# Designing a nanobody against a Sigma-70 region 4 family protein

The target is a Sigma-70, region 4 family protein from Planktothrix serta, or possibly one domain of it.

Target sequence: MWDEVESLLQPGQLAGNYRVKEPLIKASLYKNLGWAYFELDQNERAKQYLLCSIEESNDRAAPYCLLAQIQEEEGDNLGAKAAWQNCLNYDSKQSRTYKEPWVWPELEIWRVMAYAYLNRSSN

Starting nanobody, numbered sequentially along the chain: QVQLVESGGGLVQSGDSLRLSCTASGRIYLFINAGWYRQAPGKRRELVADINIFGDTNYADSVKGRFTISRDNTKDTVYLQMNSLKPEDTAVYYCNAEHYTKPRDYWGKGTQVTVSS

Modelled complex:
């Protein structure tokens, strides 16, 4: 499955001749690849794809929300804070556009996580 | 690796109260679901209570009305308030947490609760 998604994003010639060129579609596919590698604890590969997603479209919440979690795990607290803030900044745009079958449960989860991180006590 | 550290266990009299805490350590995520299990000697580990990230709770019938679970997402800590303790509540209490998207559970090392009559 992920190999098939990766091949759709690669340049050059492939059997079937199916290449994704649309930036918003590429951003979504990169985000999905980043999320899958995050689930597998392959954080370096996950981060690379999430950054690719942001490069294609920088106004989507999900890649930032996932990036923030990786950056926390790496101890990059400055990066994590910025990524969580972007996660929250773009969340309202998505929720205003899609109300029922398109509302992600993960956006609700990520909002809770972002507030918990940004509001935590100093240690 | 996420580690869960329980605290607040001890020896108490029947009718007393205890409050257990479970704090995640390291560089830690909030978990979608977290809770408490207990295991008495020679018995199977059983669910006591759990709470999800939205605050929804679930309790075993044997503790309902006496125990209250809560969580503080800003401190990555889950609490179990145990009131009206009975000798039957004597067990090792384990904290458990589930990641919202990774396919694994995390467990604490447990804390002993002993209720004498």
């Amino acid at each position: 499955m992920w190999d098939e998604v990766e091949s759709l994003l690669q340049p050059g010639q492939l059997a079937g001749n199916y290449r994704v060129k649309e930036p918003l579609i590429k951003a979504s596919l990169y985000k999905n690849l980043g999320w899958a590698y995050f689930e597998l604890d392959q954080n370096e590969r996950a981060k690379q794809y999430l950054l690719c997603s942001i490069e294609e479209s920088n106004d989507r919440a999900a890649p930032y929300c996932l990036l923030a979690q990786i950056q926390e795990e790496e101890g990059d607290n400055l990066g994590a804070k910025a990524a969580w803030q972007n996660c929250l900044n773009y969340d309202s745009k998505q929720s205003r556009t899609y109300k029922e079958p398109w509302v992600w449960p993960e956006l609700e989860i990520w909002r809770v996580m972002a507030y918990a991180y940004l509001n935590r006590s100093s240690n | 690796q996420v580690q869960l550290v329980e605290s607040g266990g001890g020896l108490v009299q029947s009718g007393d109260s205890l409050r257990l805490s479970c704090t995640a350590s390291g560089r830690i995520y909030l978990f979608i679901n977290a809770g408490w299990y207990r295991q008495a000697p020679g018995k199977r580990r059983e669910l006591v209570a759990d709470i999800n990230i939205f605050g929804d709770t679930n309790y075993a019938d044997s503790v309902k009305g006496r125990f209250t679970i809560s969580r503080d997402n800003t401190k990555d800590t889950v609490y179990l308030q145990m009131n009206s303790l009975k000798p039957e509540d004597t067990a090792v209490y384990y904290c458990n947490a589930e990641h919202y998207t990774k396919p694994r559970d995390y467990w604490g090392k447990g804390t002993q609760v002993t209720v004498s009559s």

Every complex described here is a computed model, so structures and binding outcomes alike are predictions rather than measurements.

1. What happens when K102L puts a leucine in place of a lysine in the binder's CDR3? Predicted affinity decreases, and the starting design remains the incumbent, the best so far. Lys102 lies against the target's Phe38, Glu39 and Asp41, forming a salt bridge with Asp41. The variant cannot be placed reliably on the target, but a likely explanation is that leucine offers no positive charge to this acidic patch.

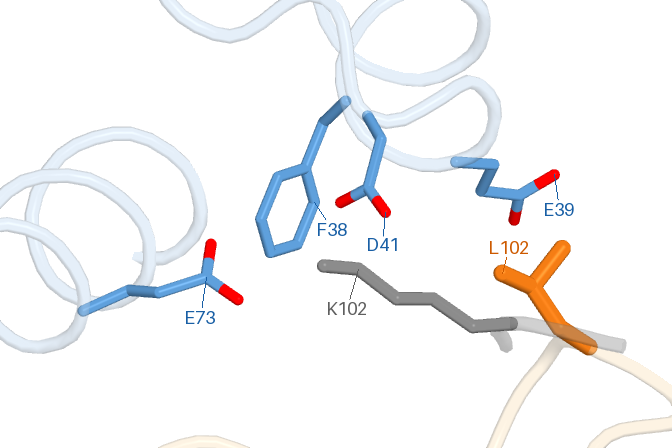
K102L, with the old side chain in gray, the new one in orange, and the target's Phe38, Glu39, Asp41 and Glu73 in blue. These views use one predicted model apiece and draw its polar contacts as dashes; the text follows the consensus of the predictions, so the two can differ.

2. How does the binder respond to Y29V, which shrinks a CDR1 tyrosine to valine? The change is expected to hurt and is dropped. Tyr29 rests against the target's Gln69 and Glu73, hydrogen bonding to Glu73 and to the backbone of Gln69. Valine yields no dependable model of the complex, plausibly because it has neither the reach nor the polar tip of tyrosine.

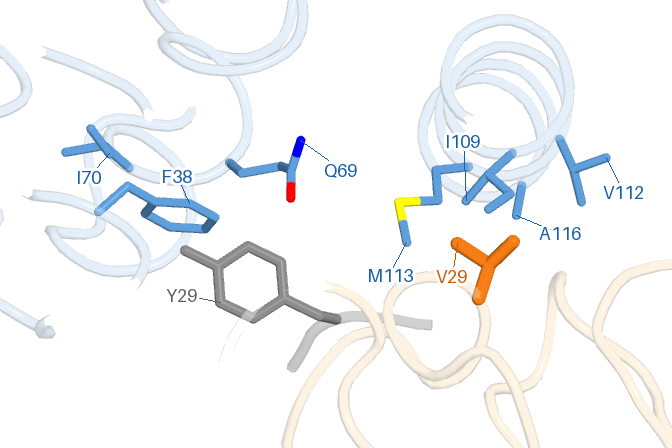
Y29V, laid onto the earlier design's pose, with target residues including Gln69, Ile70 and Met113.

3. What about Y100D, which exchanges a CDR3 ring for a small acid? It is predicted to diminish binding sharply, so the tyrosine stays. Tyr100 nestles among the target's Gln69, Glu106, Ile109, Trp110 and Met113, with hydrogen bonds to Gln69 and Trp110. The variant's placement is uncertain, but aspartate would probably leave this largely hydrophobic surface uncovered while bringing a like charge near Glu106.

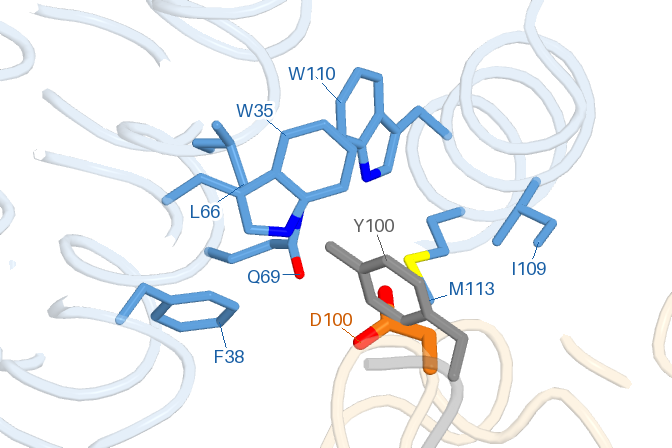
Y100D, laid onto the earlier design's pose, with target residues including Gln69, Ile109, Trp110 and Met113.

4. Does a larger ring in CDR3, through H99W, make a difference? It is expected to reduce affinity, and the incumbent stands. His99 leans on the target's Phe38, whereas the tryptophan variant finds no convincing position. Although aromatic rings often pair well, the space beside Phe38 may be too tight for an indole.

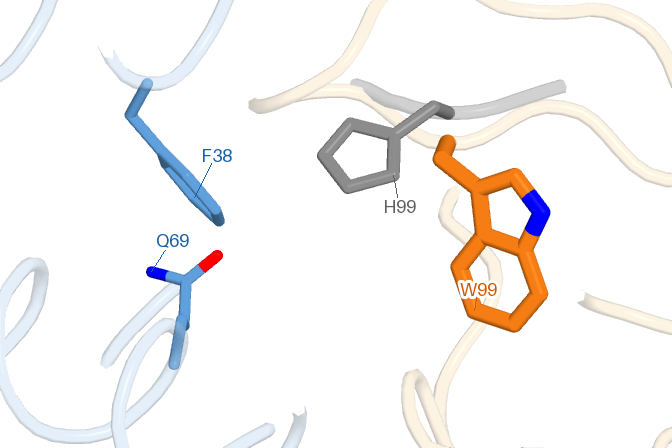
H99W, shown with the target's Phe38 and Gln69.

5. What follows when R27I makes a charged CDR1 position hydrophobic? The change is predicted to be harmful and is not kept. Arg27 runs alongside the target's Glu72 and Glu73, acidic neighbors on a helix. No trustworthy arrangement emerges with isoleucine, which suggests that the long, positive side chain is useful here even without a defined salt bridge.

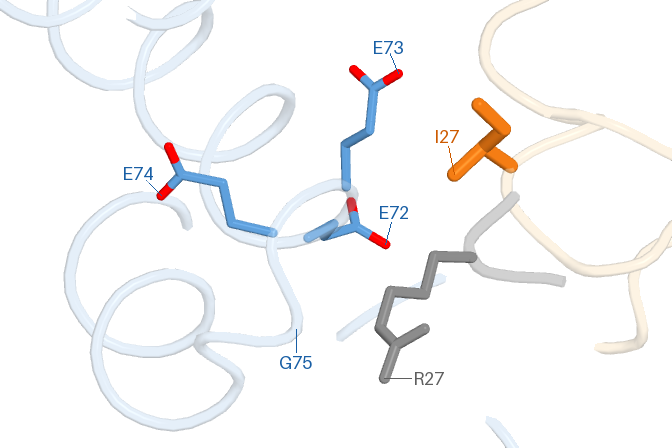
R27I, laid onto the earlier design's pose, with the target's Glu72, Glu73, Glu74 and Gly75.

6. How does I32Y fare, with a ring replacing a branched side chain in CDR1? Predicted affinity increases, and this design becomes the incumbent. Ile32 touches the target's Ile109, and Tyr32 keeps the same partner. The contacts alone do not explain the gain, though a broad ring may cover that hydrophobic side chain more fully.

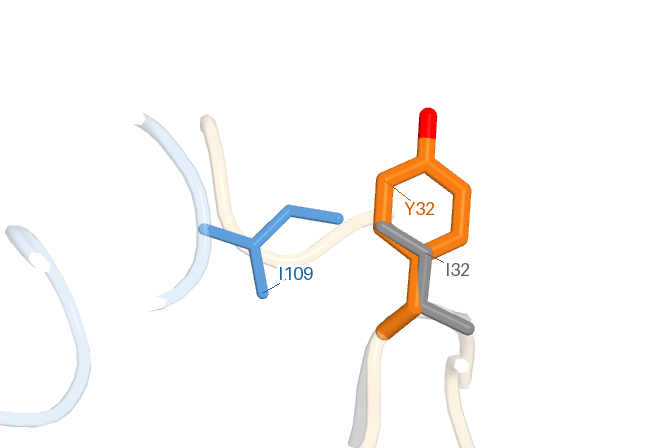
I32Y, shown with the target's Ile109.

7. What if CDR3 takes T101D and R104Y together? The pair is expected to hurt badly, and neither change is retained. Thr101 hydrogen bonds to the target's Trp35 and Glu39 and sits against Phe38, while the binder's Arg104 forms a salt bridge with the target's Asp41. The variant has no reliable pose. Adding an acid and removing a base beside an acidic patch could both be costly, but this trial cannot divide the blame.

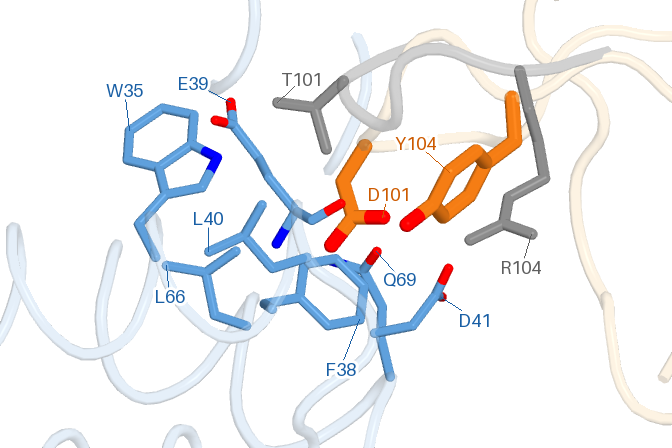
T101D and R104Y, laid onto the earlier design's pose, with target residues including Trp35, Phe38, Glu39 and Asp41.

8. Does it matter if Y32F removes a hydroxyl from CDR1 while F54Y adds one to CDR2? Together they are predicted to diminish binding, leaving the incumbent in place. Phe32 meets the target's Ile109 just as Tyr32 does. Where Phe54 covers the target's Glu108, Ile109 and Val112, Tyr54 keeps only Glu108 and adds a hydrogen bond to the backbone of Pro105. That bond may not repay the lost hydrophobic contact, although the change at position 32 could also contribute.

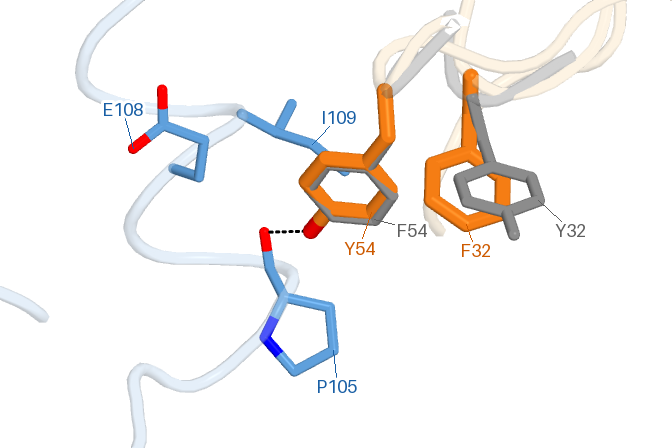
F54Y and Y32F, with the old binder laid onto the new pose, beside the target's Pro105, Glu108 and Ile109.

9. What comes of lengthening a small CDR1 side chain with A34M? Predicted affinity decreases, so the incumbent keeps alanine. Neither residue makes lasting contact with the target, yet the binder shifts. Its Arg27 gains the target's Tyr117, and its Phe31 gains Gln69 and Glu72. Meanwhile its Tyr32, Ile53 and Phe54 lose the target's Ile109, Val112 and Glu108, respectively. The effect appears indirect, perhaps arising from how the extra bulk positions the loops.

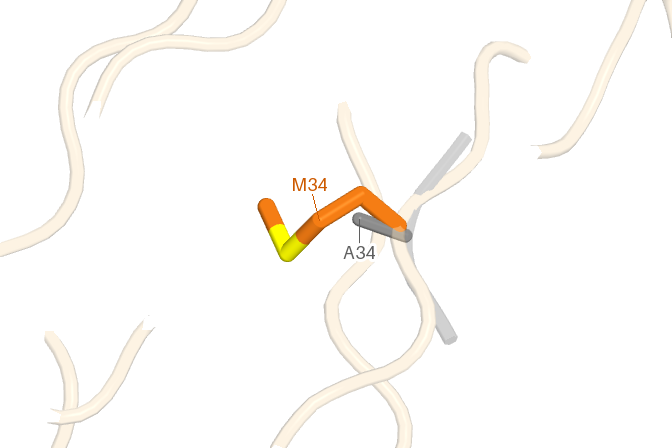
A34M, with the old binder laid onto the new pose and no target residue near enough to draw.

10. How does an extra positive charge in CDR1, from F31R, affect the design? It is expected to reduce affinity greatly and is discarded. Phe31 has no stable partner on the target in the incumbent, and the arginine variant cannot be positioned with confidence, so the contacts do not explain the result. One possibility is that the ring supports the shape of its own loop.

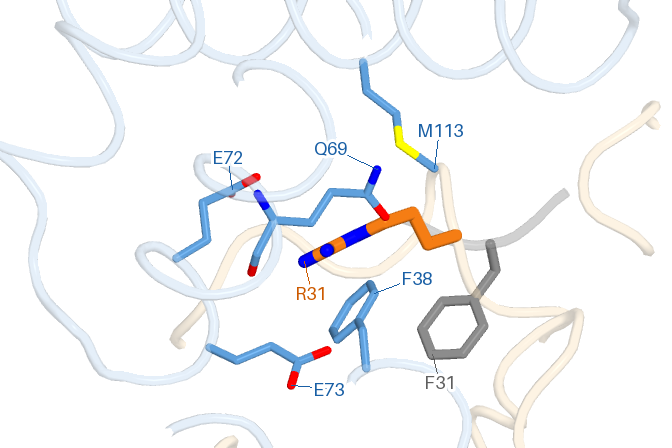
F31R, shown with the target's Phe38, Gln69, Glu72, Glu73 and Met113.

11. What does T101W do by placing a bulky ring in CDR3? It is predicted to be very harmful, and threonine stays. Thr101 fits against the target's Phe38 and Glu39 while hydrogen bonding to Trp35 and Glu39. With tryptophan, the model settles on no clear binding mode. The site probably suits a small, neutral, polar residue, a reading consistent with the earlier trial containing T101D.

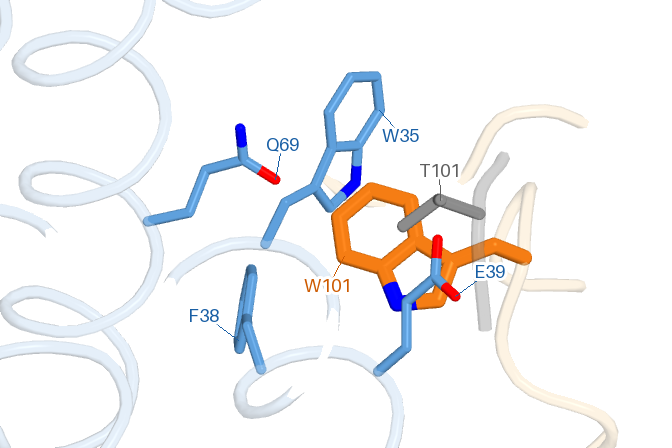
T101W, shown with the target's Trp35, Phe38, Glu39 and Gln69.

12. What is the effect of Y29F, which keeps a CDR1 ring and removes its hydroxyl? Predicted affinity decreases steeply, and the incumbent holds. In that design, Tyr29 lies against the target's Glu72, Met113 and Tyr117, while the phenylalanine variant has no dependable placement. A polar tip may matter here, but Tyr29 shows no hydrogen bond to the target at this stage, so the contacts leave the size of the loss unexplained.

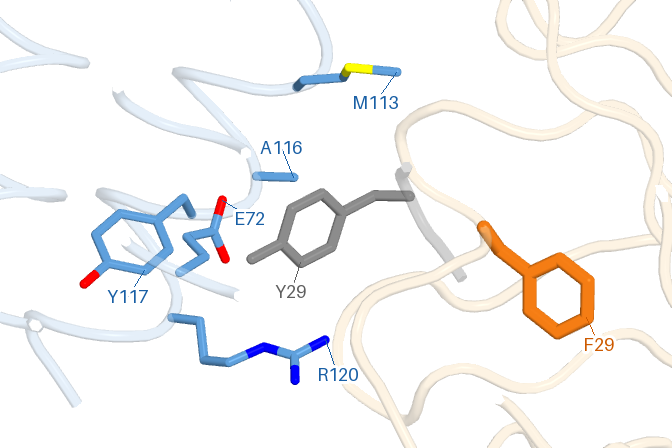
Y29F, laid onto the earlier design's pose, with target residues including Glu72, Met113 and Tyr117.

13. And if P103R replaces the CDR3 proline with arginine? The change is predicted to boost binding and joins I32Y in the incumbent. Pro103 only grazes the target's Glu39, whereas Arg103 settles against it, probably helped by their opposite charges. Elsewhere, the binder's Leu30 gains the target's Met113, and its Thr101 gains packing and a backbone hydrogen bond with Trp35. The binder's Tyr100 lets go of the target's Gln69 and loses its hydrogen bond to Trp110, so those interactions seem dispensable.

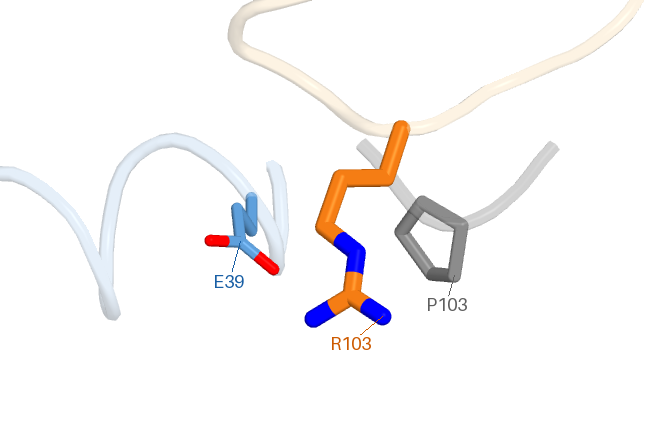
P103R, shown with the target's Glu39.

14. How do Y29M in CDR1 and R104K in CDR3 perform as a pair? They are expected to hurt severely, and both are dropped. Tyr29 contacts the target's Glu73 and Met113, but Met29 finds no consistent partner. Lys104 preserves the salt bridge to the target's Asp41 but lacks arginine's hydrogen bond to the Glu39 backbone. The binder also moves: its Phe31 meets the target's Gln69, Glu72 and Trp84, its Leu30 leaves Met113, and its Tyr32 and Ile53 leave Ile109. Losing that hydrophobic contact may be the cost, and either change could be responsible.

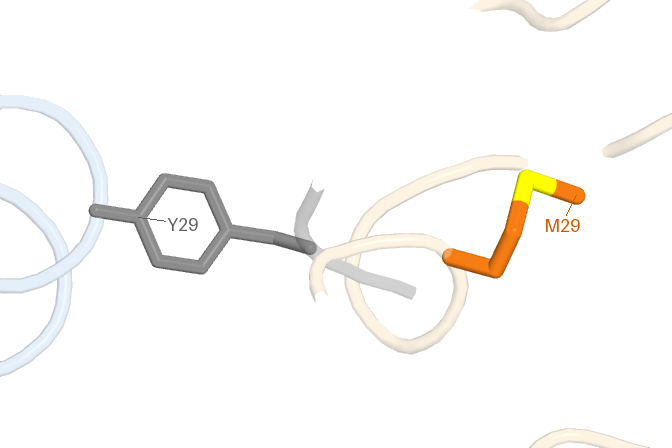
Y29M, with the old binder laid onto the new pose and no target residue within drawing range.

15. What happens when Y32R trades a CDR1 ring for a positive charge? This is predicted to be harmful, so Tyr32 is retained. Tyrosine rests on the target's Ile109, while arginine makes no sustained contact. The binder's Thr101 picks up the target's Trp110, but its Phe54 loses Glu108. A flexible, charged side chain seems a poorer match for Ile109 than a flat ring.

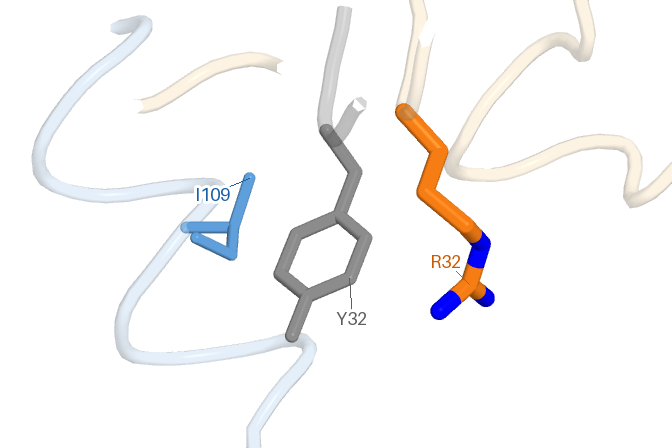
Y32R, shown with the target's Ile109.

16. Does Y29F behave differently now that the binder carries Arg103? Once again it is expected to reduce affinity greatly, and it is set aside. Tyr29 now touches the target's Glu73 and Met113, and removing its hydroxyl again leaves the pose unresolved. The repeat strengthens the inference that this position prefers a polar end group, though it reveals no specific partner for the hydroxyl.

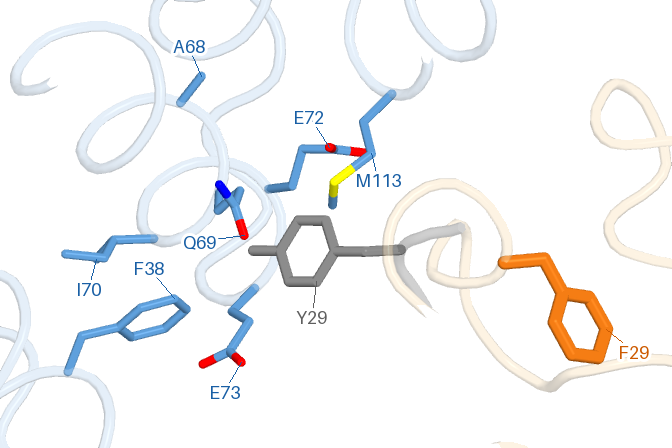
Y29F, laid onto the earlier design's pose, with target residues including Gln69, Glu72, Glu73 and Met113.

17. What about an acid at the same position, Y29E? It is predicted to be helpful and enters the incumbent. In place of tyrosine's contacts with the target's Glu73 and Met113, Glu29 lies against Ala116 and forms a salt bridge with Arg120. The binder's Arg27 gains a hydrogen bond to the target's Met113 backbone, and its Thr101 gains contact with Trp110. A ring thus appears unnecessary here when a polar side chain can find a complementary partner.

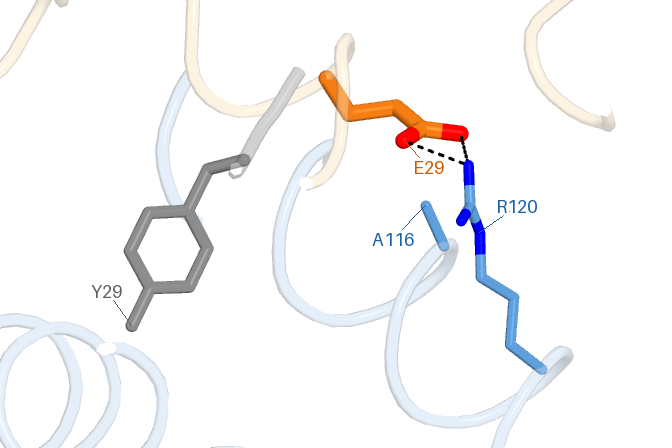
Y29E, with the old binder laid onto the new pose, beside the target's Ala116 and Arg120.

18. What results from combining L30I and A34M in CDR1? The pair is expected to enhance affinity, and both changes are carried forward. Leu30 sits against the target's Met113, whereas Ile30 only brushes Glu72 and Met113. Neither alanine nor methionine at position 34 steadily engages the target, so the contacts do not account for the gain. A34M alone is predicted to be harmful in an earlier design, but the binder has changed elsewhere since then, and neither change can take sole credit.

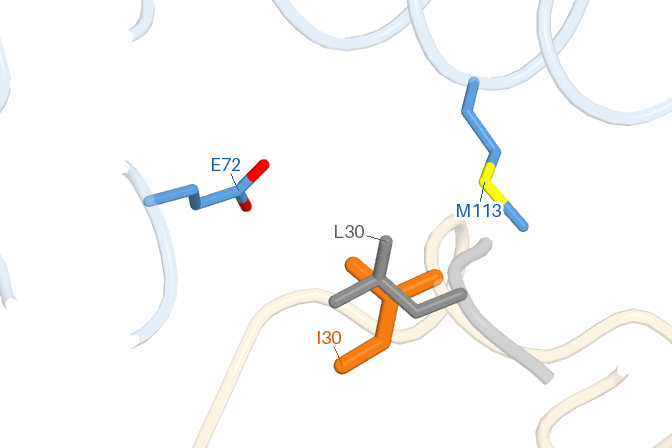
L30I, shown with the target's Glu72 and Met113.

The best design overall comes from trial 18 and carries Y29E, L30I, I32Y, A34M and P103R. It is predicted to bind far better than the starting nanobody, and its interface is modeled with confidence.

Final sequence: QVQLVESGGGLVQSGDSLRLSCTASGRIEIFYNMGWYRQAPGKRRELVADINIFGDTNYADSVKGRFTISRDNTKDTVYLQMNSLKPEDTAVYYCNAEHYTKRRDYWGKGTQVTVSS

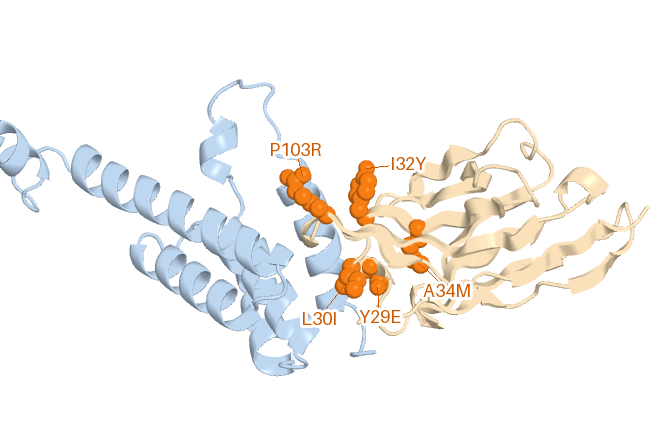
The whole final complex, with the target in pale blue, the binder in pale orange and the side chains that differ from the start as orange spheres.

What, then, does this target want from a binder? The predictions favor positive side chains at CDR3 positions 102 to 104, facing its acidic surface. In the final model, Lys102 forms salt bridges with the target's Asp41 and Glu73, Arg103 with its Glu39, and Arg104 with its Asp41. In CDR1, Arg27 pairs with the target's Glu72. The charge preference reverses at the target's Arg120, which is met by the binder's Glu29 and framework Asp76, along with a backbone hydrogen bond involving framework Asn73.

Around the target's Ile109 and Val112, the predictions favor aromatic and hydrophobic cover, supplied by the binder's Tyr32, Ile53, Phe54 and Tyr100. At binder position 101 they favor a small polar threonine, which tucks among the target's Trp35, Phe38, Gln69 and Trp110 and hydrogen bonds with all but Phe38.

The same predictions argue against hydrophobic replacements at binder positions 27 and 102, nonpolar side chains at 29, arginine at 31 or 32, aspartate at 100, and tryptophan at 99 or 101. Changes away from the contact surface, such as A34M, are best judged afresh in each design.